# Shaping an antibody against an RNA-binding protein

The target, an RNA-binding protein or one domain of it: MRDVPIRDEVIRLGQLLKYSGLVDSGTEAKHVLTEGLVQVNGEPESRRGRQLRAGDVVALKGDDEPVRITPCPT

The starting antibody Fv: VH: QVQLVQSGAEVKKPGASVKVSCKASGYSFINSVIHWVRQAPGQGLEWMGYILVYKDTAKYNEKFRGKATMTSDTSASTAYMELSSLRSDDTAVYYCARISALHGGLHYWGQGTTVTVSS VL: DIVMTQSPSTLSASVGDRVTITCKASQDVDDYLAWYQQKPGKAPKLLISDATSLVSGVPSRFSGSGSGTEFTLTISSLQPDDFATYFCQQELSLPFTFGQGTKLEIK

Predicted complex (target, then binder):
């Protein structure tokens, strides 16, 4: 589990995938979302615009290190 | 606040190497994706690649494979780009940059490092 | 590589003018398009992300539109501080590529 701190209240899933380095490009982001390879809190998610908050867990199918969103320390 | 502070200008001879540093302030350097962009004199911007600090793994624009080597040092919160076998057409300003959580695109930029290659 | 072509290359305008800069992609880049402003001797500044989203702190006179292969950056009322070079960039496919730039000059 890798913790990714976010300053803002929300981050959209497509942006999180890029921000955390789970994908390298818009093409890869589209691919993983449309092929059902992305899970949010253990459930498949295909919406690029899905809003995520602290405590949410994002995983790529076949990736053994999920990302957990955390609050940014102030 | 996110800041990227780069090393100072370099003047090199053809055939030499240079290592540009990009020190990130504070937050979550381990989770950073640090991009490198160059700008030759009077020219546009050219994406060189990025380093995924967490995995210590770089992706290169194919044009720069073998020329550029991107590394990082998590204990120093610093990314590096080494350019090898310098030629005069490597003369450029080199920027490090990072995306934000809210916006696509490169939101945070270093001040740039001028590398001049001349005999 | 996806080629990004900007027009015009140079644009002269007066304070208060409405200015439009165009960016054309050689392939469909969806909305994976950013706009940057760069002043001499400075790093680029991100203005617009995802084709149309204004970045926090950027004046509302800047707007972006378009999707697919054609995009525009608009400045609704040109100010002296807007004298700069503007670049578009696609982020759909590696390698990411920038347009060649549009130099905005004040008359």
């Amino acid at each position: 589990m890798r913790d990714v701190p976010i300053r803002d209240e929300v981050i959209r899933l497509g942006q999180l995938l890029k921000y955390s380095g789970l994908v390298d490009s818009g093409t890869e982001a589209k691919h993983v979302l449309t092929e059902g390879l992305v899970q949010v809190n253990g459930e498949p998610e295909s919406r690029r615009g899905r809003q995520l908050r602290a405590g949410d867990v994002v995983a790529l199918k076949g990736d053994d290190e999920p990302v957990r969103i955390t609050p940014c320390p102030t | 606040q996110v800041q990227l502070v780069q090393s100072g200008a370099e003047v090199k001879k053809p055939g030499a190497s240079v290592k540009v540093s990009c020190k990130a302030s504070g937050y979550s350097f381990i989770n950073s994706v640090i991009h490198w962009v160059r700008q030759a004199p009077g020219q546009g911007l050219e994406w060189m690649g990025y380093i995924l600090v967490y995995k210590d793994t770089a992706k290169y624009n194919e044009k720069f494979r073998g020329k550029a080597t991107m590394t990082s040092d998590t204990s120093a919160s610093t990314a590096y780009m080494e350019l090898s076998s310098l030629r005069s057409d490597d003369t450029a300003v080199y920027y490090c940059a990072r995306i934000s959580a809210l916006h696509g695109g490169l939101h945070y930029w270093g001040q740039g490092t001028t590398v001049t290659v001349s005999s | 590589d996806i080629v990004m072509t900007q027009s015009p290359s140079t644009l002269s305008a007066s304070v208060g003018d409405r200015v439009t800069i165009t960016c054309k992609a050689s392939q469909d880049v969806d909305d994976y398009l950013a706009w940057y402003q760069q002043k001499p001797g400075k790093a680029p500044k991100l203005l617009i992300s995802d084709a149309t989203s204004l970045v926090s702190g950027v004046p509302s006179r800047f707007s972006g539109s378009g999707s697919g292969t054609e995009f525009t950056l608009t400045i609704s009322s040109l100010q002296p501080d807007d004298f700069a070079t503007y670049f578009c960039q696609q982020e759909l496919s590696l390698p990411f590529t920038f347009g060649q730039g549009t130099k905005l000059e004040i008359k």

The site spans the target's N-terminal strand (R2 to I6), a helix bearing Q15, K18 and Y19, and the stretch from D24 to K30, with R48 nearby. Antibody residues are marked VH or VL and numbered sequentially along each chain. Every structure and outcome here is a computational prediction, and nothing comes from an assay.

Each candidate adds mutations to the working design, the best one so far.

## The VL loops and VH CDR1

Q: Up, down, or flat: binding after VH H103Y and VL L92H? The old residues make backbone hydrogen bonds, the first to target Q15, the second to G26 and T27.

A: Up, by prediction, and both mutations enter the working design. Backbone bonds to all three persist, while VL H92 adds one to target S25 and rests against T27. That may improve the fit, though either mutation could be responsible.

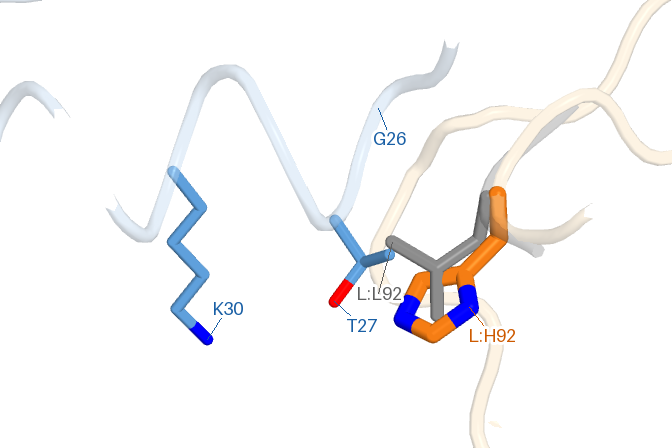
VL L92H, with the old side chain gray, the new one orange, and target G26, T27 and K30 blue. These views use one predicted model apiece and draw its polar contacts as dashes; some don't hold up in repeat predictions, and the text doesn't count them.

Q: Would VH Y27R and VL D31Q hurt how this antibody sticks? The tyrosine lies against target R7 and C72, and the aspartate forms a salt bridge with R48.

A: Yes, they're predicted to hurt. VH R27 touches target P73 instead, and R48 loses its bridges to both VL D31 and VL D50. Leaving that positive charge unpaired is probably costly.

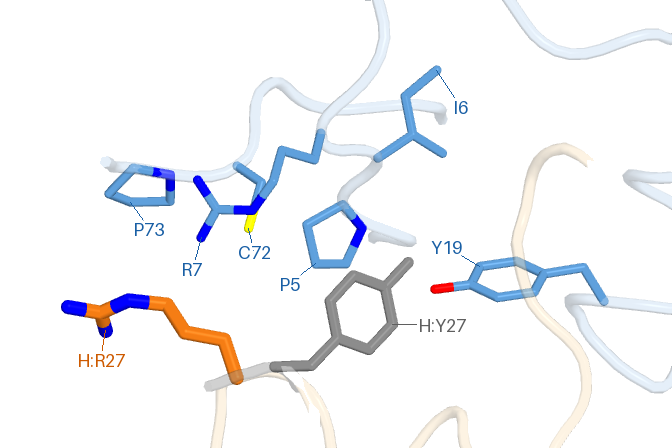
VH Y27R near target R7, C72 and P73.

Q: Please excuse the basic question, but what do VH N31L and VL D31E do to affinity? The asparagine hydrogen-bonds to target R2 and the D3 backbone and touches V4. The aspartate pairs with target R48.

A: They reduce predicted affinity sharply. No reliable pose emerges, but leucine's side chain cannot make the asparagine's hydrogen bonds, which may contribute.

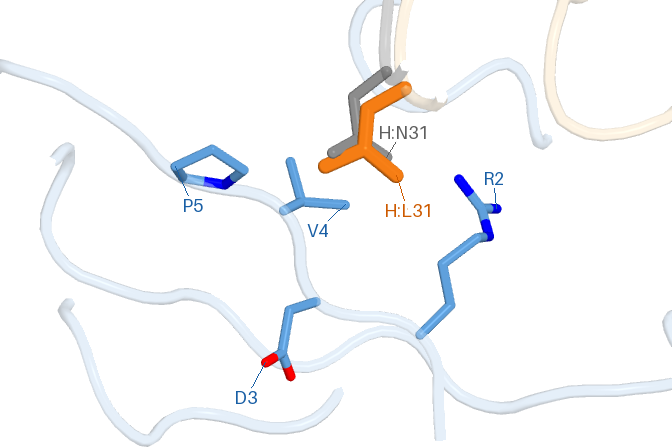
VH N31L beside target R2, D3, V4 and P5.

## VH CDR3 and the helix

Q: Is VH S100Y with VH G104H enhancing, neutral, or detrimental? The serine's backbone bonds to target Q15, and the glycine grazes Q15 and K18.

A: Strongly detrimental in the model, with no dependable pose to inspect. Two rings replacing tiny residues may crowd the loop.

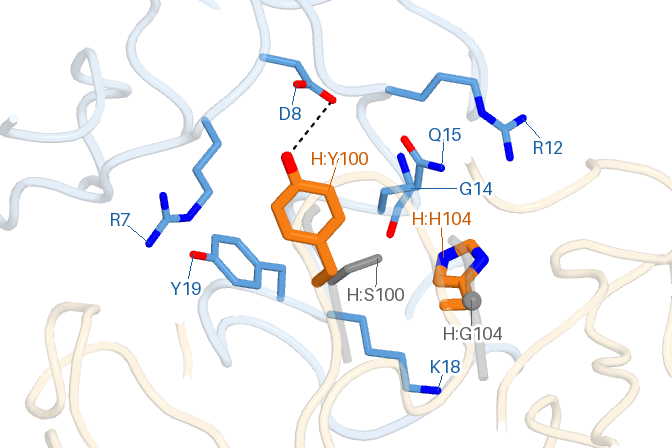
VH S100Y and G104H near target Q15, K18 and Y19.

Q: Up, down, or flat: binding after VH A101Q and VH L102K? The alanine nestles against target I11 and Y19, the leucine against D8.

A: Predicted up, and both carry forward. VH Q101 hydrogen-bonds to target Y19 and the backbone of P5 and R7, while contacting I6, I11 and Y19. VH K102 only brushes target D8 and Q15. Glutamine's reach and polar tip plausibly help, though its effect is not isolated.

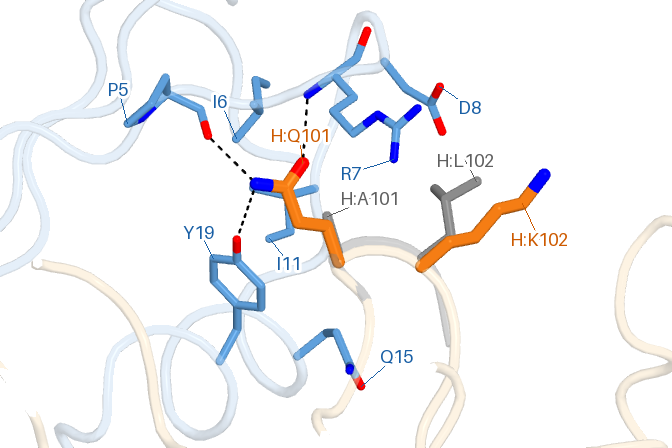
VH A101Q and L102K with target P5 through D8, I11 and Y19.

Q: Would reverting two positions, VH Q101A and VL H92L, hurt binding? The glutamine holds the network just described, and the histidine contacts target G26 and T27.

A: Yes, it's predicted to hurt badly. VH A101 touches target I6 and Y19 but makes no hydrogen bonds to them, whereas VL L92 keeps the backbone bonds. This points toward the lost glutamine without clearing the other mutation.

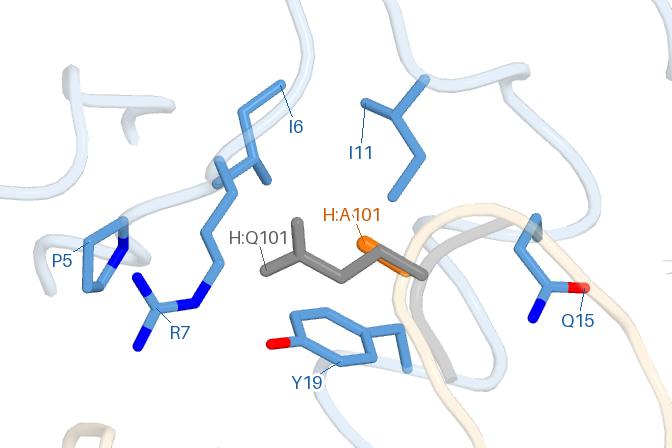
VH Q101A among target P5, I6, R7 and Y19.

## VH CDR2 and the surrounding contacts

Q: What do VH Y54D and VL D30S do to affinity? The tyrosine leans on target R2, and the aspartate pairs with K30.

A: They reduce it, by prediction. VH D54 gains a salt bridge to target R2, but the K30 bridge disappears, as does the bond from VH Q101 to target Y19. The new charge pair apparently cannot cover the losses.

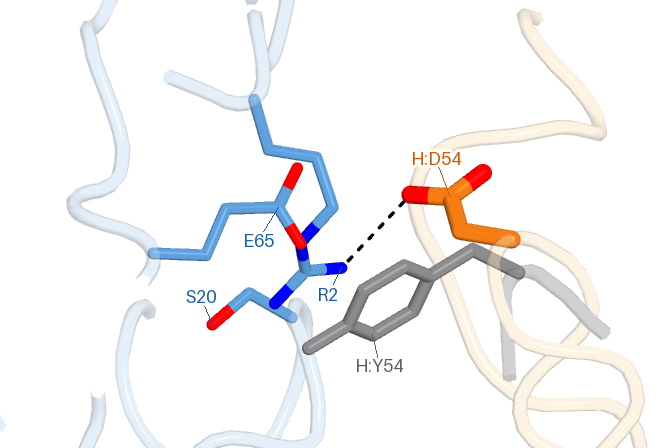
VH Y54D near target R2, S20 and E65.

Q: How would you classify VH L52F with VH Y108D: enhancing, neutral, or detrimental? The leucine skims target S20 and G21, and the tyrosine scarcely reaches R7.

A: Enhancing, as modelled, so both join the working design. VH F52 settles against target S20 and G21, while nearby VH Y50 and VH Y54 gain hydrogen bonds to target D24 and E65, respectively. The larger ring may fill a gap. VH D108 has no lasting target contact, but could act indirectly.

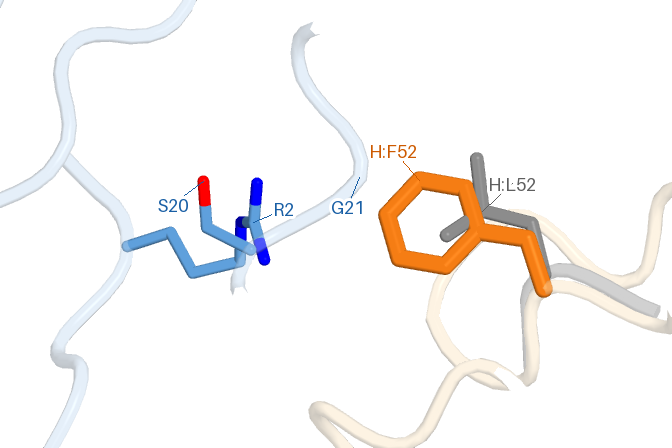
VH L52F beside target R2, S20 and G21.

Q: Up, down, or flat: binding after VH Y54V and VL D30E? The tyrosine now touches target R2 and hydrogen-bonds to E65, and the aspartate still pairs with K30.

A: Predicted down. VL E30 preserves the salt bridge, and VH V54 still touches target R2 but loses E65. Valine probably lacks the reach and hydroxyl this spot favors.

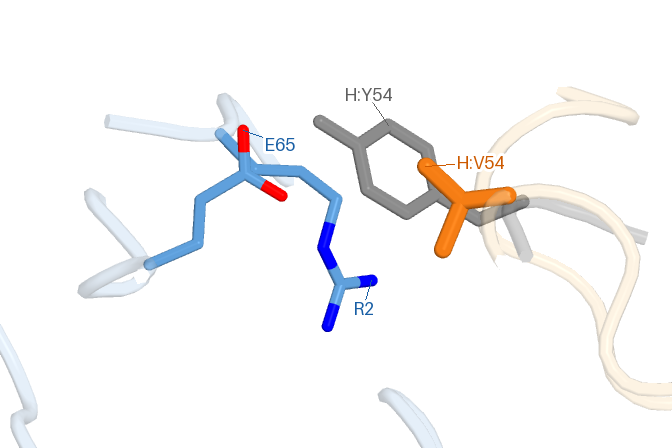
VH Y54V with target R2 and E65.

Q: Would VH N31L and VL Y32S hurt the antibody's grip? The asparagine bonds to target R2 and D3. The tyrosine lies against target G26 and R48 and bonds to the G26 backbone.

A: Yes, the predicted loss is large. VH L31 trades hydrogen bonds for contact with target V4 and P5, VL S32 hardly reaches target G26, and VL D50 loses its bridge to target R48. Both mutations seem to remove useful polar contacts.

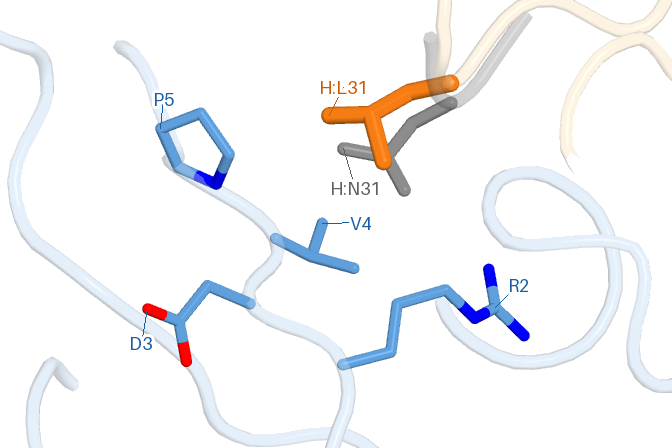
VH N31L alongside target R2 through P5.

Q: What do VH V33S and VH K55N do to affinity? The valine lightly brushes target K18, Y19 and G21, and the lysine pairs with D63.

A: They leave predicted affinity about the same, and neither is kept. Neither new residue holds a steady target contact, suggesting that the D63 bridge is dispensable or its loss is offset.

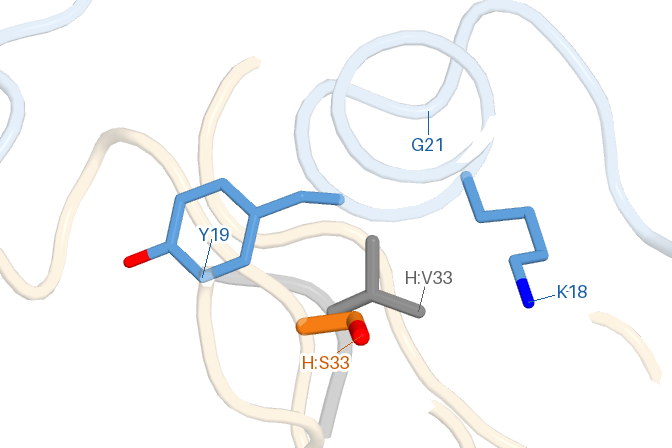
VH V33S near target K18, Y19 and G21.

## Across the center and rim

Q: Is VH Q101E with VH Y103Q enhancing, neutral, or detrimental? The glutamine hydrogen-bonds to target P5, R7 and Y19, and the tyrosine's backbone to Q15.

A: Detrimental, by prediction. VH E101 gains a salt bridge to target R7 but loses the P5 bond, plausibly because glutamate cannot donate a hydrogen bond. VH Q103 keeps the backbone bond. Elsewhere, VH R98 loses its bond to target Y19, and VL E91 its bridge to target K18.

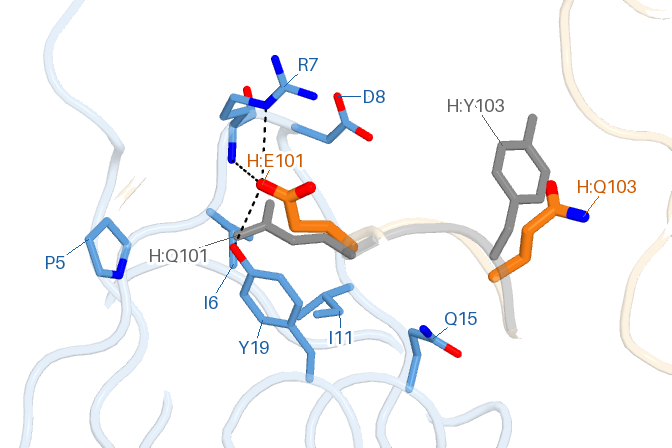
VH Q101E and Y103Q with target P5, R7, Q15 and Y19.

Q: Up, down, or flat: binding after VH K55H and VL Y32R? The lysine pairs with target D63, and the tyrosine sits against G26 and R48.

A: Far down in the prediction, with no trustworthy pose. Since an earlier candidate tolerates losing VH K55, suspicion falls on VL R32, which would put a positive charge near target K30 and R48.

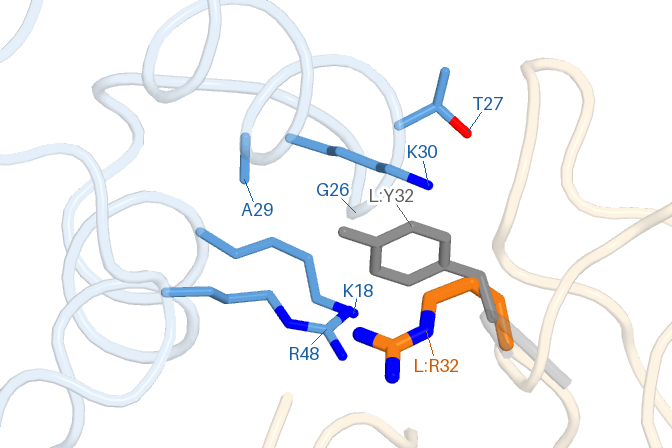
VL Y32R near target G26, K30 and R48.

Q: Would VH Y54G and VH S100R hurt binding? The tyrosine contacts target R2 and E65, and the serine's backbone bonds to Q15.

A: Yes, they're predicted to hurt severely. The pose is too uncertain to show why, though removing a ring and crowding VH CDR3 are both plausible causes.

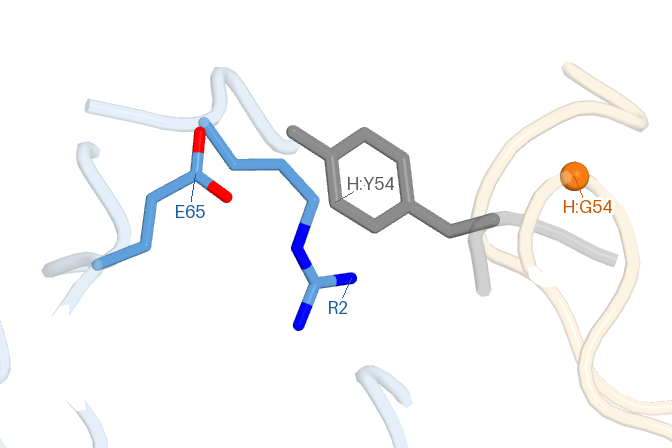
VH Y54G, overlaid on the working design's pose, with target R2 and E65.

Q: Another basic question: what do VH N31W and VH K59Y do to affinity? The asparagine bonds to target R2 and D3, and the lysine pairs with D24.

A: They greatly reduce computed affinity. VH W31 spreads across target R2 through P5 without those hydrogen bonds, and VH Y59 makes no stable contact. Extra surface seems a poor substitute for matched polar partners.

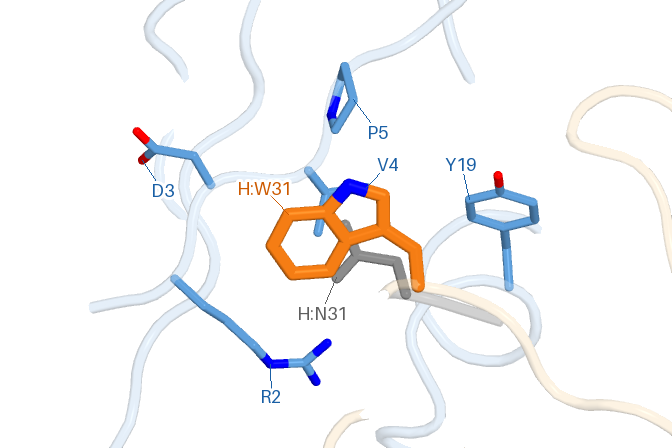
VH N31W with target R2 through P5 and Y19.

Q: How would you classify VH S100R with VL S93I: enhancing, neutral, or detrimental? The first serine's backbone bonds to target Q15, and the second grazes S25 and T27.

A: Strongly detrimental, as modelled. VH R100 keeps the backbone bond and VL I93 meets target T27, so their own contacts don't explain it. The cost may be indirect: VL Y32 loses its bond to target G26, and VL D50 its bridge to target R48.

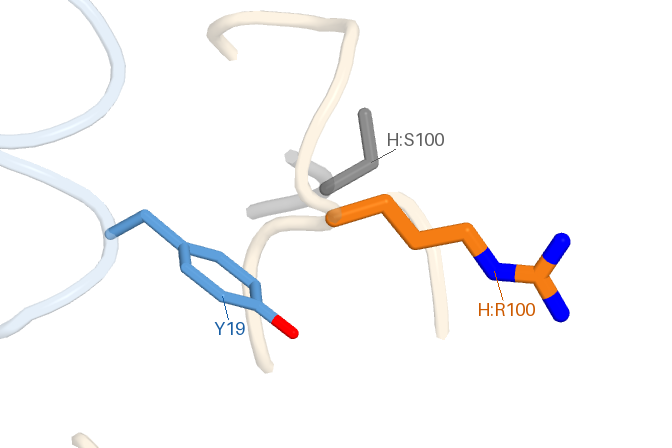
VH S100R beside target Y19.

## The whole interface

The best design overall: VH: QVQLVQSGAEVKKPGASVKVSCKASGYSFINSVIHWVRQAPGQGLEWMGYIFVYKDTAKYNEKFRGKATMTSDTSASTAYMELSSLRSDDTAVYYCARISQKYGGLHDWGQGTTVTVSS VL: DIVMTQSPSTLSASVGDRVTITCKASQDVDDYLAWYQQKPGKAPKLLISDATSLVSGVPSRFSGSGSGTEFTLTISSLQPDDFATYFCQQEHSLPFTFGQGTKLEIK

It carries VH L52F, A101Q, L102K, H103Y and Y108D, plus VL L92H. It is predicted to bind far better than the start, with a confidently modelled interface.

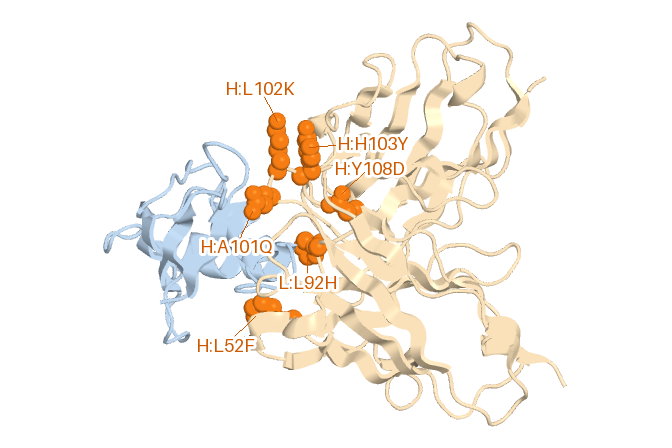
The final complex, with the target pale blue, the antibody pale orange and mutated side chains as orange spheres.

## What this target wants

Because mutations come in pairs, single-position preferences are inferences. Along the target's N-terminal strand, the predictions favor neutral amides that can bond to backbone: VH N31 and VH Q101, the latter also reaching target Y19. They favor small residues at VH 100 and 104, where the loop's backbone meets target Q15.

Aromatic rings appear to suit VH 52 against target S20 and G21, VH 54 against target R2 and E65, and VL 32 against target G26 and R48. VL H92 grips target G26 and T27 largely through its backbone.

The favored design also matches charges: VL D30 with target K30, VL D31 and D50 with target R48, VL E91 with target K18, and VH K59 with target D24. The predictions argue against breaking those pairs, placing hydrophobic residues at VH 31, enlarging VH 100, shortening or charging VH 101, or giving up the tyrosines at VH 54 and VL 32.